Side-chain requirements of a minibinder against a MADF domain-containing protein

The site on this MADF domain-containing protein from Obtectomera poses a mixed chemical problem. Its largely helical surface sets aromatic and aliphatic side chains among charged and amide groups, so a binder that covers the nonpolar patches must also accommodate their polar neighbours. All structures and binding outcomes here are computed, and none is measured in an assay.

The target sequence, which may be one domain of the protein: MACSKEKEVLFNVLDLYRDMPYLWLKSHKDYSNQPLRTEGFRVLLEIYKTFDEKATVKTIKNKLMNMRTNANARFANELAAVFSRV

The starting design, a minibinder of 94 residues in four helices: MEEEIIKKKNKLAKKVKKEIKKSGPGKSPEQKKRLKLAEKIIKRPNAELIDELIDEMRDVVNKNFPPKKKKKLLKIIDKIEEEQIDLMMVIVKQ

Folding the sequences together gives this model.
Amino acid sequence: MACSKEKEVLFNVLDLYRDMPYLWLKSHKDYSNQPLRTEGFRVLLEIYKTFDEKATVKTIKNKLMNMRTNANARFANELAAVFSRV
Amino acid sequence: MEEEIIKKKNKLAKKVKKEIKKSGPGKSPEQKKRLKLAEKIIKRPNAELIDELIDEMRDVVNKNFPPKKKKKLLKIIDKIEEEQIDLMMVIVKQ
């Protein structure tokens, strides 16, 4: 569980990430645009460095991946419950 | 709230599933296998399989629908992915 300071910084990362659909929306025309993806992650890293000065792009990518996996787990559990009732 | 976002995502996913099942024209045996795989993934509580489900739904829609309906269904699938980001934001604040 992330500490309170990290939670606020991660929320700010996600707020900007949301405006970068080429990083997460597979249908986006720039989804495979590596220069654009690299710059996007660099900007997100600068936000996260306000919490962890020593973080790398790998650090922030792993954080984003883990948050997505957790959200998928929450979604999968509810979807399974809905289908079991119907 | 988290529960509201999940309900909205489920509603959107059900709408896409319903349209895929209702509209059969041009369905190949391969696309039917992919839809059945997606249904099996939904029944298993496995977080990484949700991304695979979304990918399979996109593939089925891209290959089986005329341009106007395809565009509409892909937009709904994109909305599911947008709701995923909102869900991540709610969860991180917990």

1. The first candidate is K9H/D78L/E82D. In the starting design, binder Lys9 rests on target Phe75, binder Asp78 touches target Leu25 and hydrogen-bonds to Ser27, and binder Glu82 lies against target Trp24. Per the model, these mutations probably lower affinity greatly. The binder shifts, with His9 still on Phe75, Leu78 keeping only Leu25, and Asp82 leaving Trp24 for a salt bridge and backbone hydrogen bond with target Arg18. The lost Ser27 and Trp24 contacts may matter, but no mutation is isolated. The starting design remains the working design.

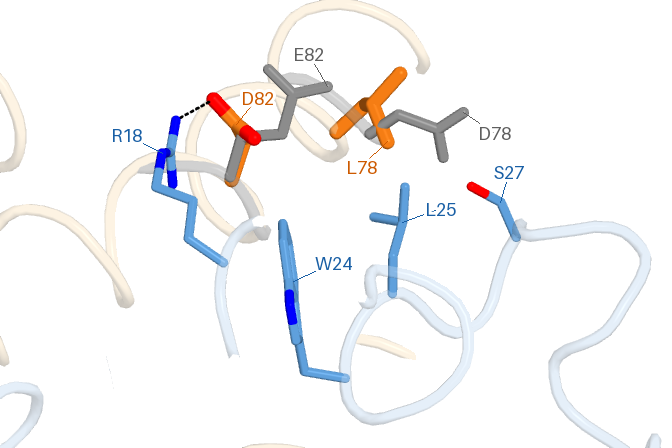
D78L and E82D near target Arg18, Trp24, Leu25 and Ser27, with old side chains gray, new ones orange and target residues blue. Throughout, dashed lines are the polar contacts of just the one model drawn; the discussion ignores those that don't recur across predictions.

2. E82G/I85Y/K93D alters binder helix 4, where Glu82 touches target Trp24, Ile85 sits against target Tyr17, Arg18 and Trp24, and Lys93 lies on target Phe11. If these mutations are made, the binder is predicted to bind far worse. It can no longer be placed reliably, so the new contacts are unknown. Crowding by tyrosine and weakening of the helix by glycine are both possible.

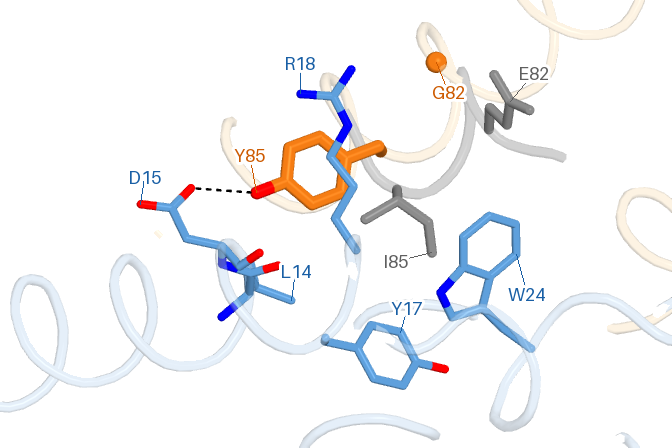
I85Y and E82G with target Tyr17, Arg18 and Trp24.

3. E81V replaces a binder glutamate that touches target Trp24 and Leu25 and forms a salt bridge with Arg68. With this mutation, the modelled hold on the target loosens. Valine keeps both nonpolar contacts but cannot pair with the arginine, which suggests that the carboxylate adds something that packing alone does not.

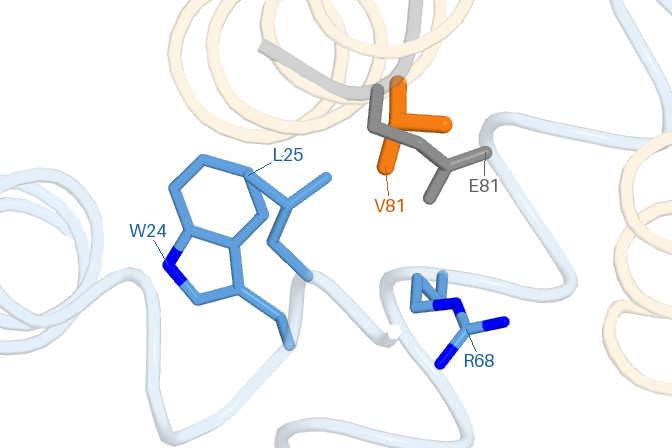
E81V beside target Trp24, Leu25 and Arg68.

4. A13V/K17S/I42V changes binder helices 1 and 2. Ala13 has no steady contact, while Lys17 and Ile42 both touch target Phe83, and Ile42 also meets target Leu79. This candidate is a stronger predicted binder and becomes the working design. Binder Val13 now reaches target Phe75, Leu79, Val82 and Phe83, Ser17 only grazes the last two, and Val42 meets target Phe83 and Ser84. Binder Leu53 also gains Phe83. Fuller coverage of this hydrophobic face by Val13 is a plausible cause, although the three mutations share the credit.

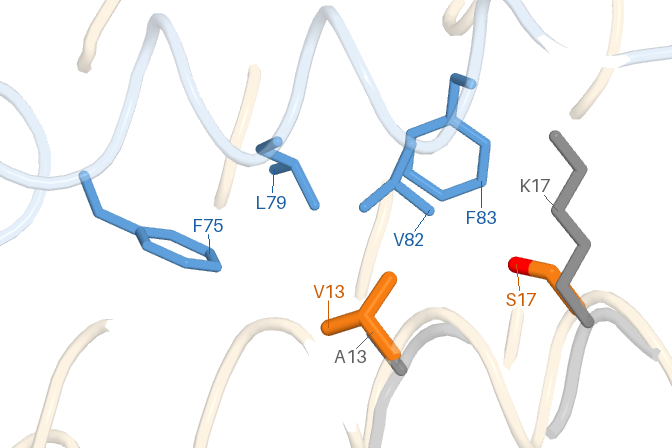
A13V and K17S facing target Phe75, Leu79, Val82 and Phe83.

5. Q84F removes a glutamine in binder helix 4 that lies against target Arg68 and hydrogen-bonds to its backbone and to Asn72. In the prediction, the mutation seems to hurt binding severely. The ring contacts target Arg68, Ala71 and Asn72 but makes neither hydrogen bond, so it probably crowds polar groups without offering them a partner.

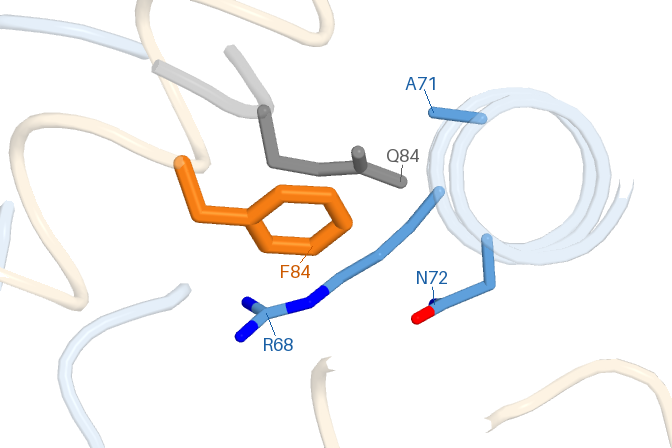
Q84F among target Arg68, Ala71 and Asn72.

6. E2R reverses the charge of binder Glu2, which forms a salt bridge with target Arg74 from the start of helix 1. According to the model, affinity probably falls sharply. The new arginine sits close to Arg74, and exchanging attraction for repulsion is the likely cause.

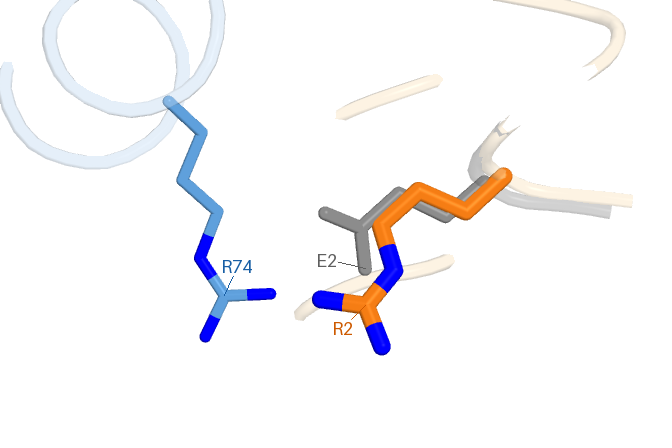
E2R next to target Arg74.

7. K9V shortens the lysine in binder helix 1 that rests on target Phe75. If it is made, the binder is expected to bind less well. Valine still touches the ring, but binder Ile6 loses it, and binder Gln84 loses its hydrogen bond to the target backbone. The contact at position 9 does not itself explain the decline.

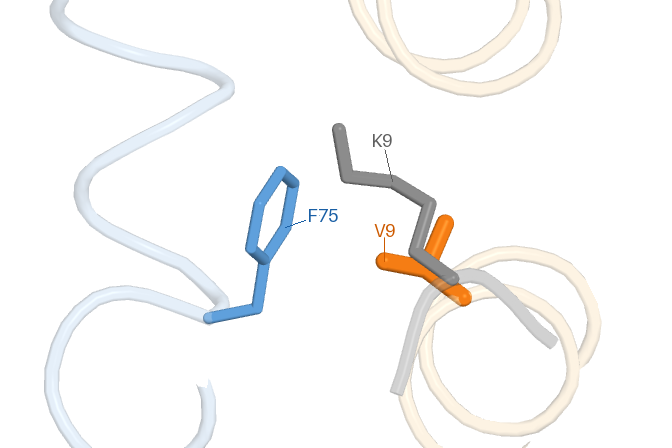
K9V against target Phe75.

8. V42I/I85F/Q94H spans distant parts of the interface. Binder Val42 touches target Phe83 and Ser84, and binder Ile85 touches target Tyr17, Arg18 and Trp24. The binder's terminal Gln94 makes a backbone hydrogen bond with target Lys7 and another hydrogen bond with Arg74. With these mutations, the computed hold loosens greatly. Ile42 contacts target Ala80 instead, Phe85 keeps the same partners, and His94 retains only the Lys7 bond. The missing Arg74 bond or the bulk at position 85 could contribute, but the effects cannot be separated.

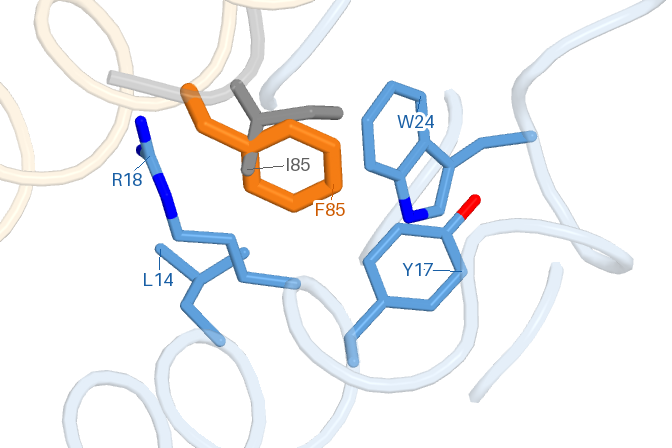
I85F with target Leu14, Tyr17, Arg18 and Trp24.

9. K14E reverses the charge of a lysine in binder helix 1 that touches target Val82. The candidate is predicted to be comparable to the working design and is not adopted. Glutamate keeps that contact and adds a salt bridge with target Arg85. The new pair may gain little more than it costs to take its charges out of water.

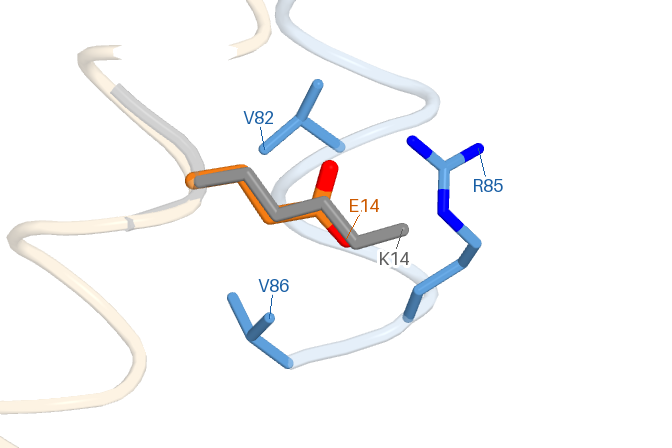
K14E near target Val82, Arg85 and Val86.

10. I91Y enlarges a residue in binder helix 4 that lies against target Ala71 and Arg74. The mutation seems to hurt modelled binding badly. Tyrosine keeps Ala71, reaches target Met67 and hydrogen-bonds to Asn70, but leaves Arg74. Contacts also change on the other three binder helices, suggesting that the ring fits only by disturbing the wider interface.

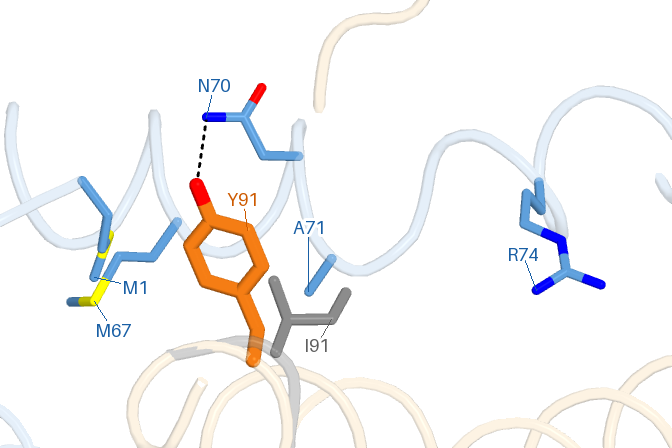
I91Y among target Met67, Asn70, Ala71 and Arg74.

11. K93I replaces the lysine near the binder's C terminus that lies on target Phe11. Per the model, it probably leaves affinity about the same, and the lysine is retained. Isoleucine also contacts Phe11, so either a branched side chain or the hydrocarbon stem of lysine appears to serve.

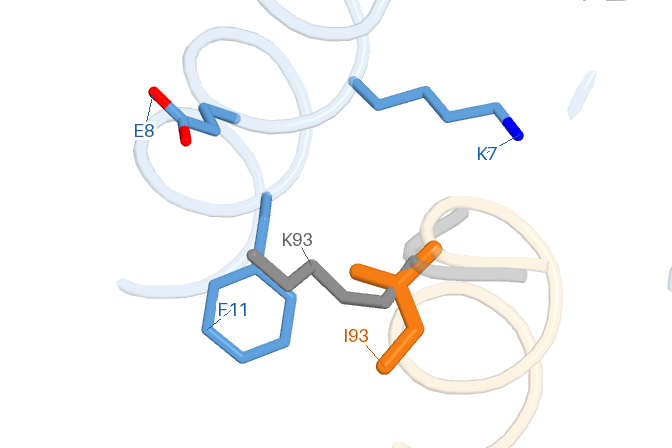
K93I beside target Lys7, Glu8 and Phe11.

12. D86R/L87V/V92L alters binder helix 4. Asp86 forms a salt bridge with target Arg18, Leu87 touches target Ala71, and Val92 nestles among target Leu10, Phe11, Leu14 and Met67. If all three mutations are made, predicted binding is much worse. Arg86 finds no steady partner, Val87 adds target Phe75, and Leu92 trades target Leu14 and Met67 for Lys7. The broken salt bridge and a poorer fit at position 92 are both plausible contributors.

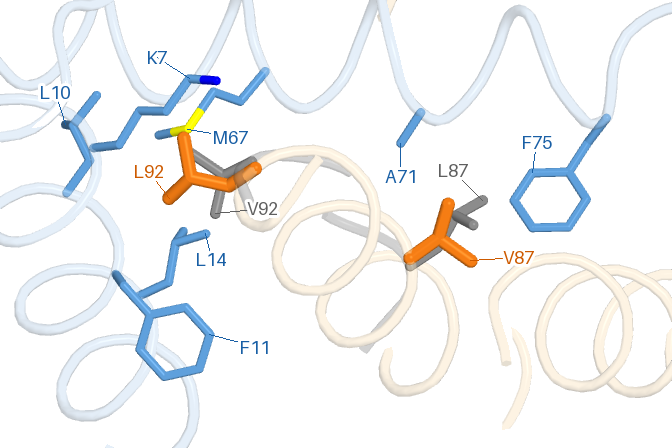
V92L and L87V with target Leu10, Phe11, Leu14, Met67, Ala71 and Phe75.

13. A47Q/M89R/V92I changes three nonpolar binder residues. Ala47 meets target Asn72 and Ala73, Met89 meets target Phe11, Leu14 and Asp15, and Val92 occupies the hydrophobic cluster just described. With these mutations, the predicted hold weakens markedly. Gln47 moves to target Arg68 and Thr69, Arg89 keeps its nonpolar partners and forms a salt bridge with Asp15, and Ile92 loses target Met67. Added bulk at positions 47 and 92 may spoil the close fit, though a charge beside Phe11 could also be costly.

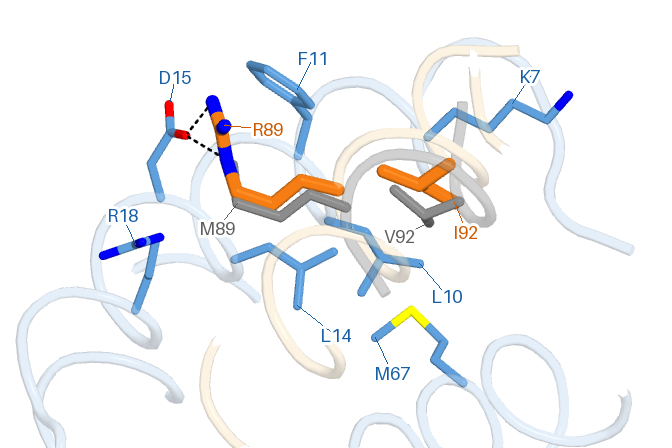
V92I and M89R with target Leu10, Phe11, Leu14, Asp15 and Met67.

14. L53W enlarges a leucine in binder helix 3 that touches target Phe83. The candidate is computed to be on a par with the working design and is not carried forward. Tryptophan adds target Leu79, but binder Ile50 loses that residue, and binder Ile6 and Val13 lose target Phe75. The gains and losses may simply cancel.

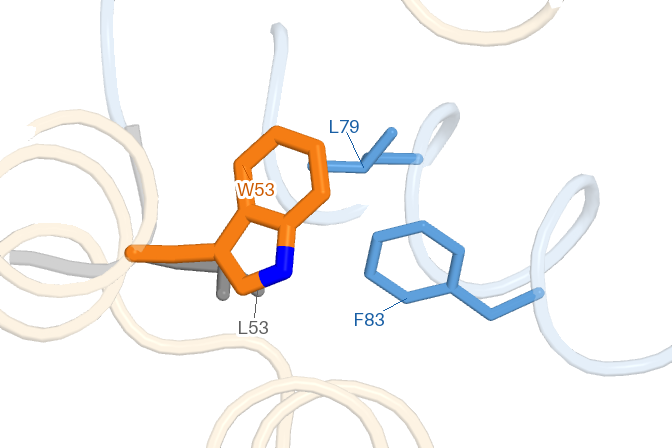
L53W facing target Leu79 and Phe83.

15. Q84E places an acid where binder Gln84 hydrogen-bonds to target Asn72 and the Arg68 backbone. The mutation seems to do great harm to predicted binding. Glutamate keeps the Asn72 bond and gains a salt bridge with Arg68, but loses the backbone bond. Enclosing a charge here may cost more than the pairing returns, particularly as binder Asp51 and Glu81 already engage that arginine.

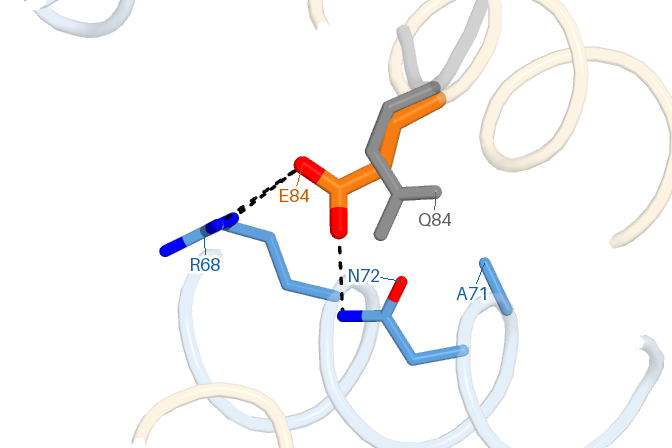
Q84E among target Arg68, Ala71 and Asn72.

16. Q84N takes one methylene from the same glutamine, which spans target Arg68 and Asn72. The model indicates that this probably boosts affinity, and the candidate becomes the working design. Asparagine keeps the hydrogen bond to Asn72 and no longer touches Arg68. Taken with the phenylalanine and glutamate results, this suggests that a compact, neutral amide fits best, although the contacts alone do not explain the gain.

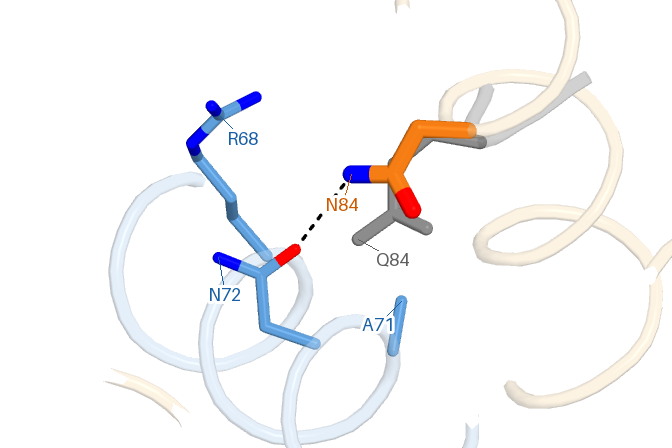
Q84N among target Arg68, Ala71 and Asn72.

17. N10K/R58V/I85L involves three binder helices. Asn10 touches target Val82, Arg58 only brushes target Leu25 and Ser27, and Ile85 sits against target Tyr17, Arg18 and Trp24. If these mutations are made, the binder is expected to bind far less well. Lys10 moves to target Phe75 and pairs with Glu78, Val58 has no steady contact, and Leu85 keeps the same neighbours. Binder Asn84 loses its hydrogen bond to target Asn72, which may contribute, but the loss cannot be traced to one mutation.

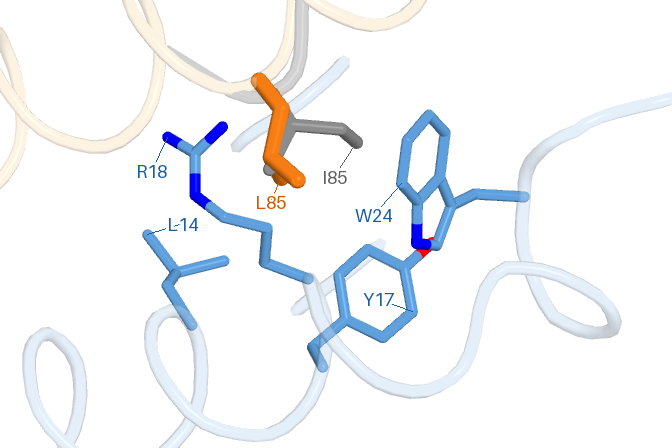
I85L with target Leu14, Tyr17, Arg18 and Trp24.

18. E2K/E81V/L87F changes binder Glu2 and Glu81, which pair with target Arg74 and Arg68 respectively, and binder Leu87, which touches target Ala71. The candidate is a far weaker predicted binder than the working design. Lys2 brings a like charge near Arg74, Val81 keeps only target Trp24 and Leu25, and Phe87 adds contact with Arg74. Losing both salt bridges is the likely cause, in line with the single mutations E2R and E81V.

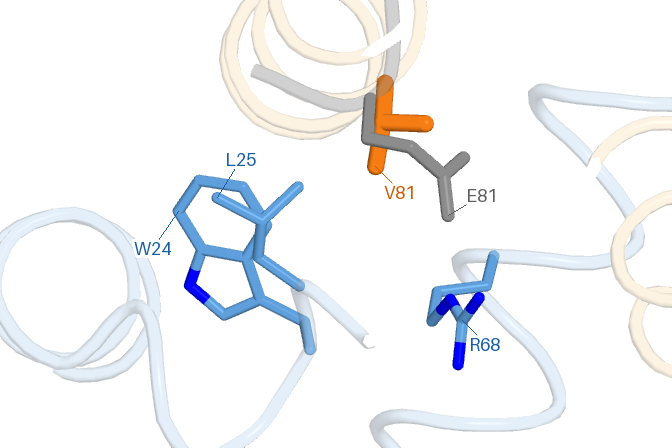
E81V beside target Trp24, Leu25 and Arg68.

The best design overall is candidate 16, which carries A13V/K17S/I42V/Q84N. It is predicted to bind far better than the starting design, and its interface is modelled with confidence.

Its sequence: MEEEIIKKKNKLVKKVSKEIKKSGPGKSPEQKKRLKLAEKIVKRPNAELIDELIDEMRDVVNKNFPPKKKKKLLKIIDKIEEENIDLMMVIVKQ

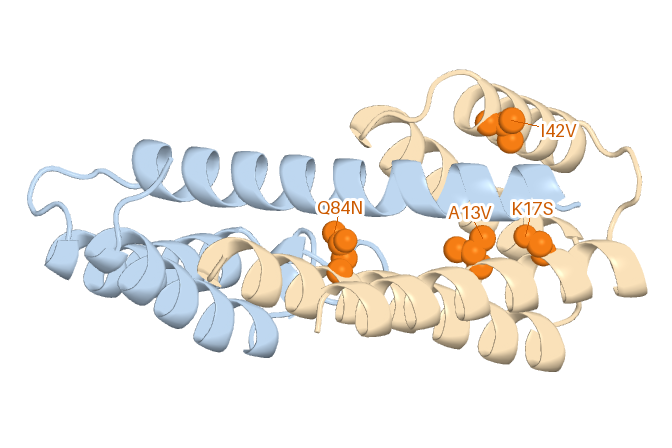
The final complex, with the target pale blue, the binder pale orange and the side chains that differ from the start as orange spheres.

The predictions favor nonpolar coverage of two target regions. The face bearing target Phe75, Leu79, Val82 and Phe83 is met by binder Val13, Ile41, Val42, Ile50 and Leu53, with Val13, Ser17 and Val42 favored as a set and lysine preferred to valine at position 9. The surface around target Phe11, Leu14, Trp24 and Met67 is met by binder Ile85, Met88, Met89 and Val92. Moderately sized, nonaromatic side chains appear to suit this stretch of helix 4. Tyrosine at position 91 is disfavored on its own, while replacements at 85 and 92 fare poorly but are tested only in combinations.

Among polar positions, the predictions favor glutamates at binder positions 2 and 81, opposite target Arg74 and Arg68, and a short neutral amide at 84, opposite target Asn72. They disfavor a positive charge at 2, loss of the acid at 81, and a ring or an acid at 84. Binder positions 14, 53 and 93 tolerate the mutations tried, and an added contact or salt bridge is not enough by itself to raise predicted affinity.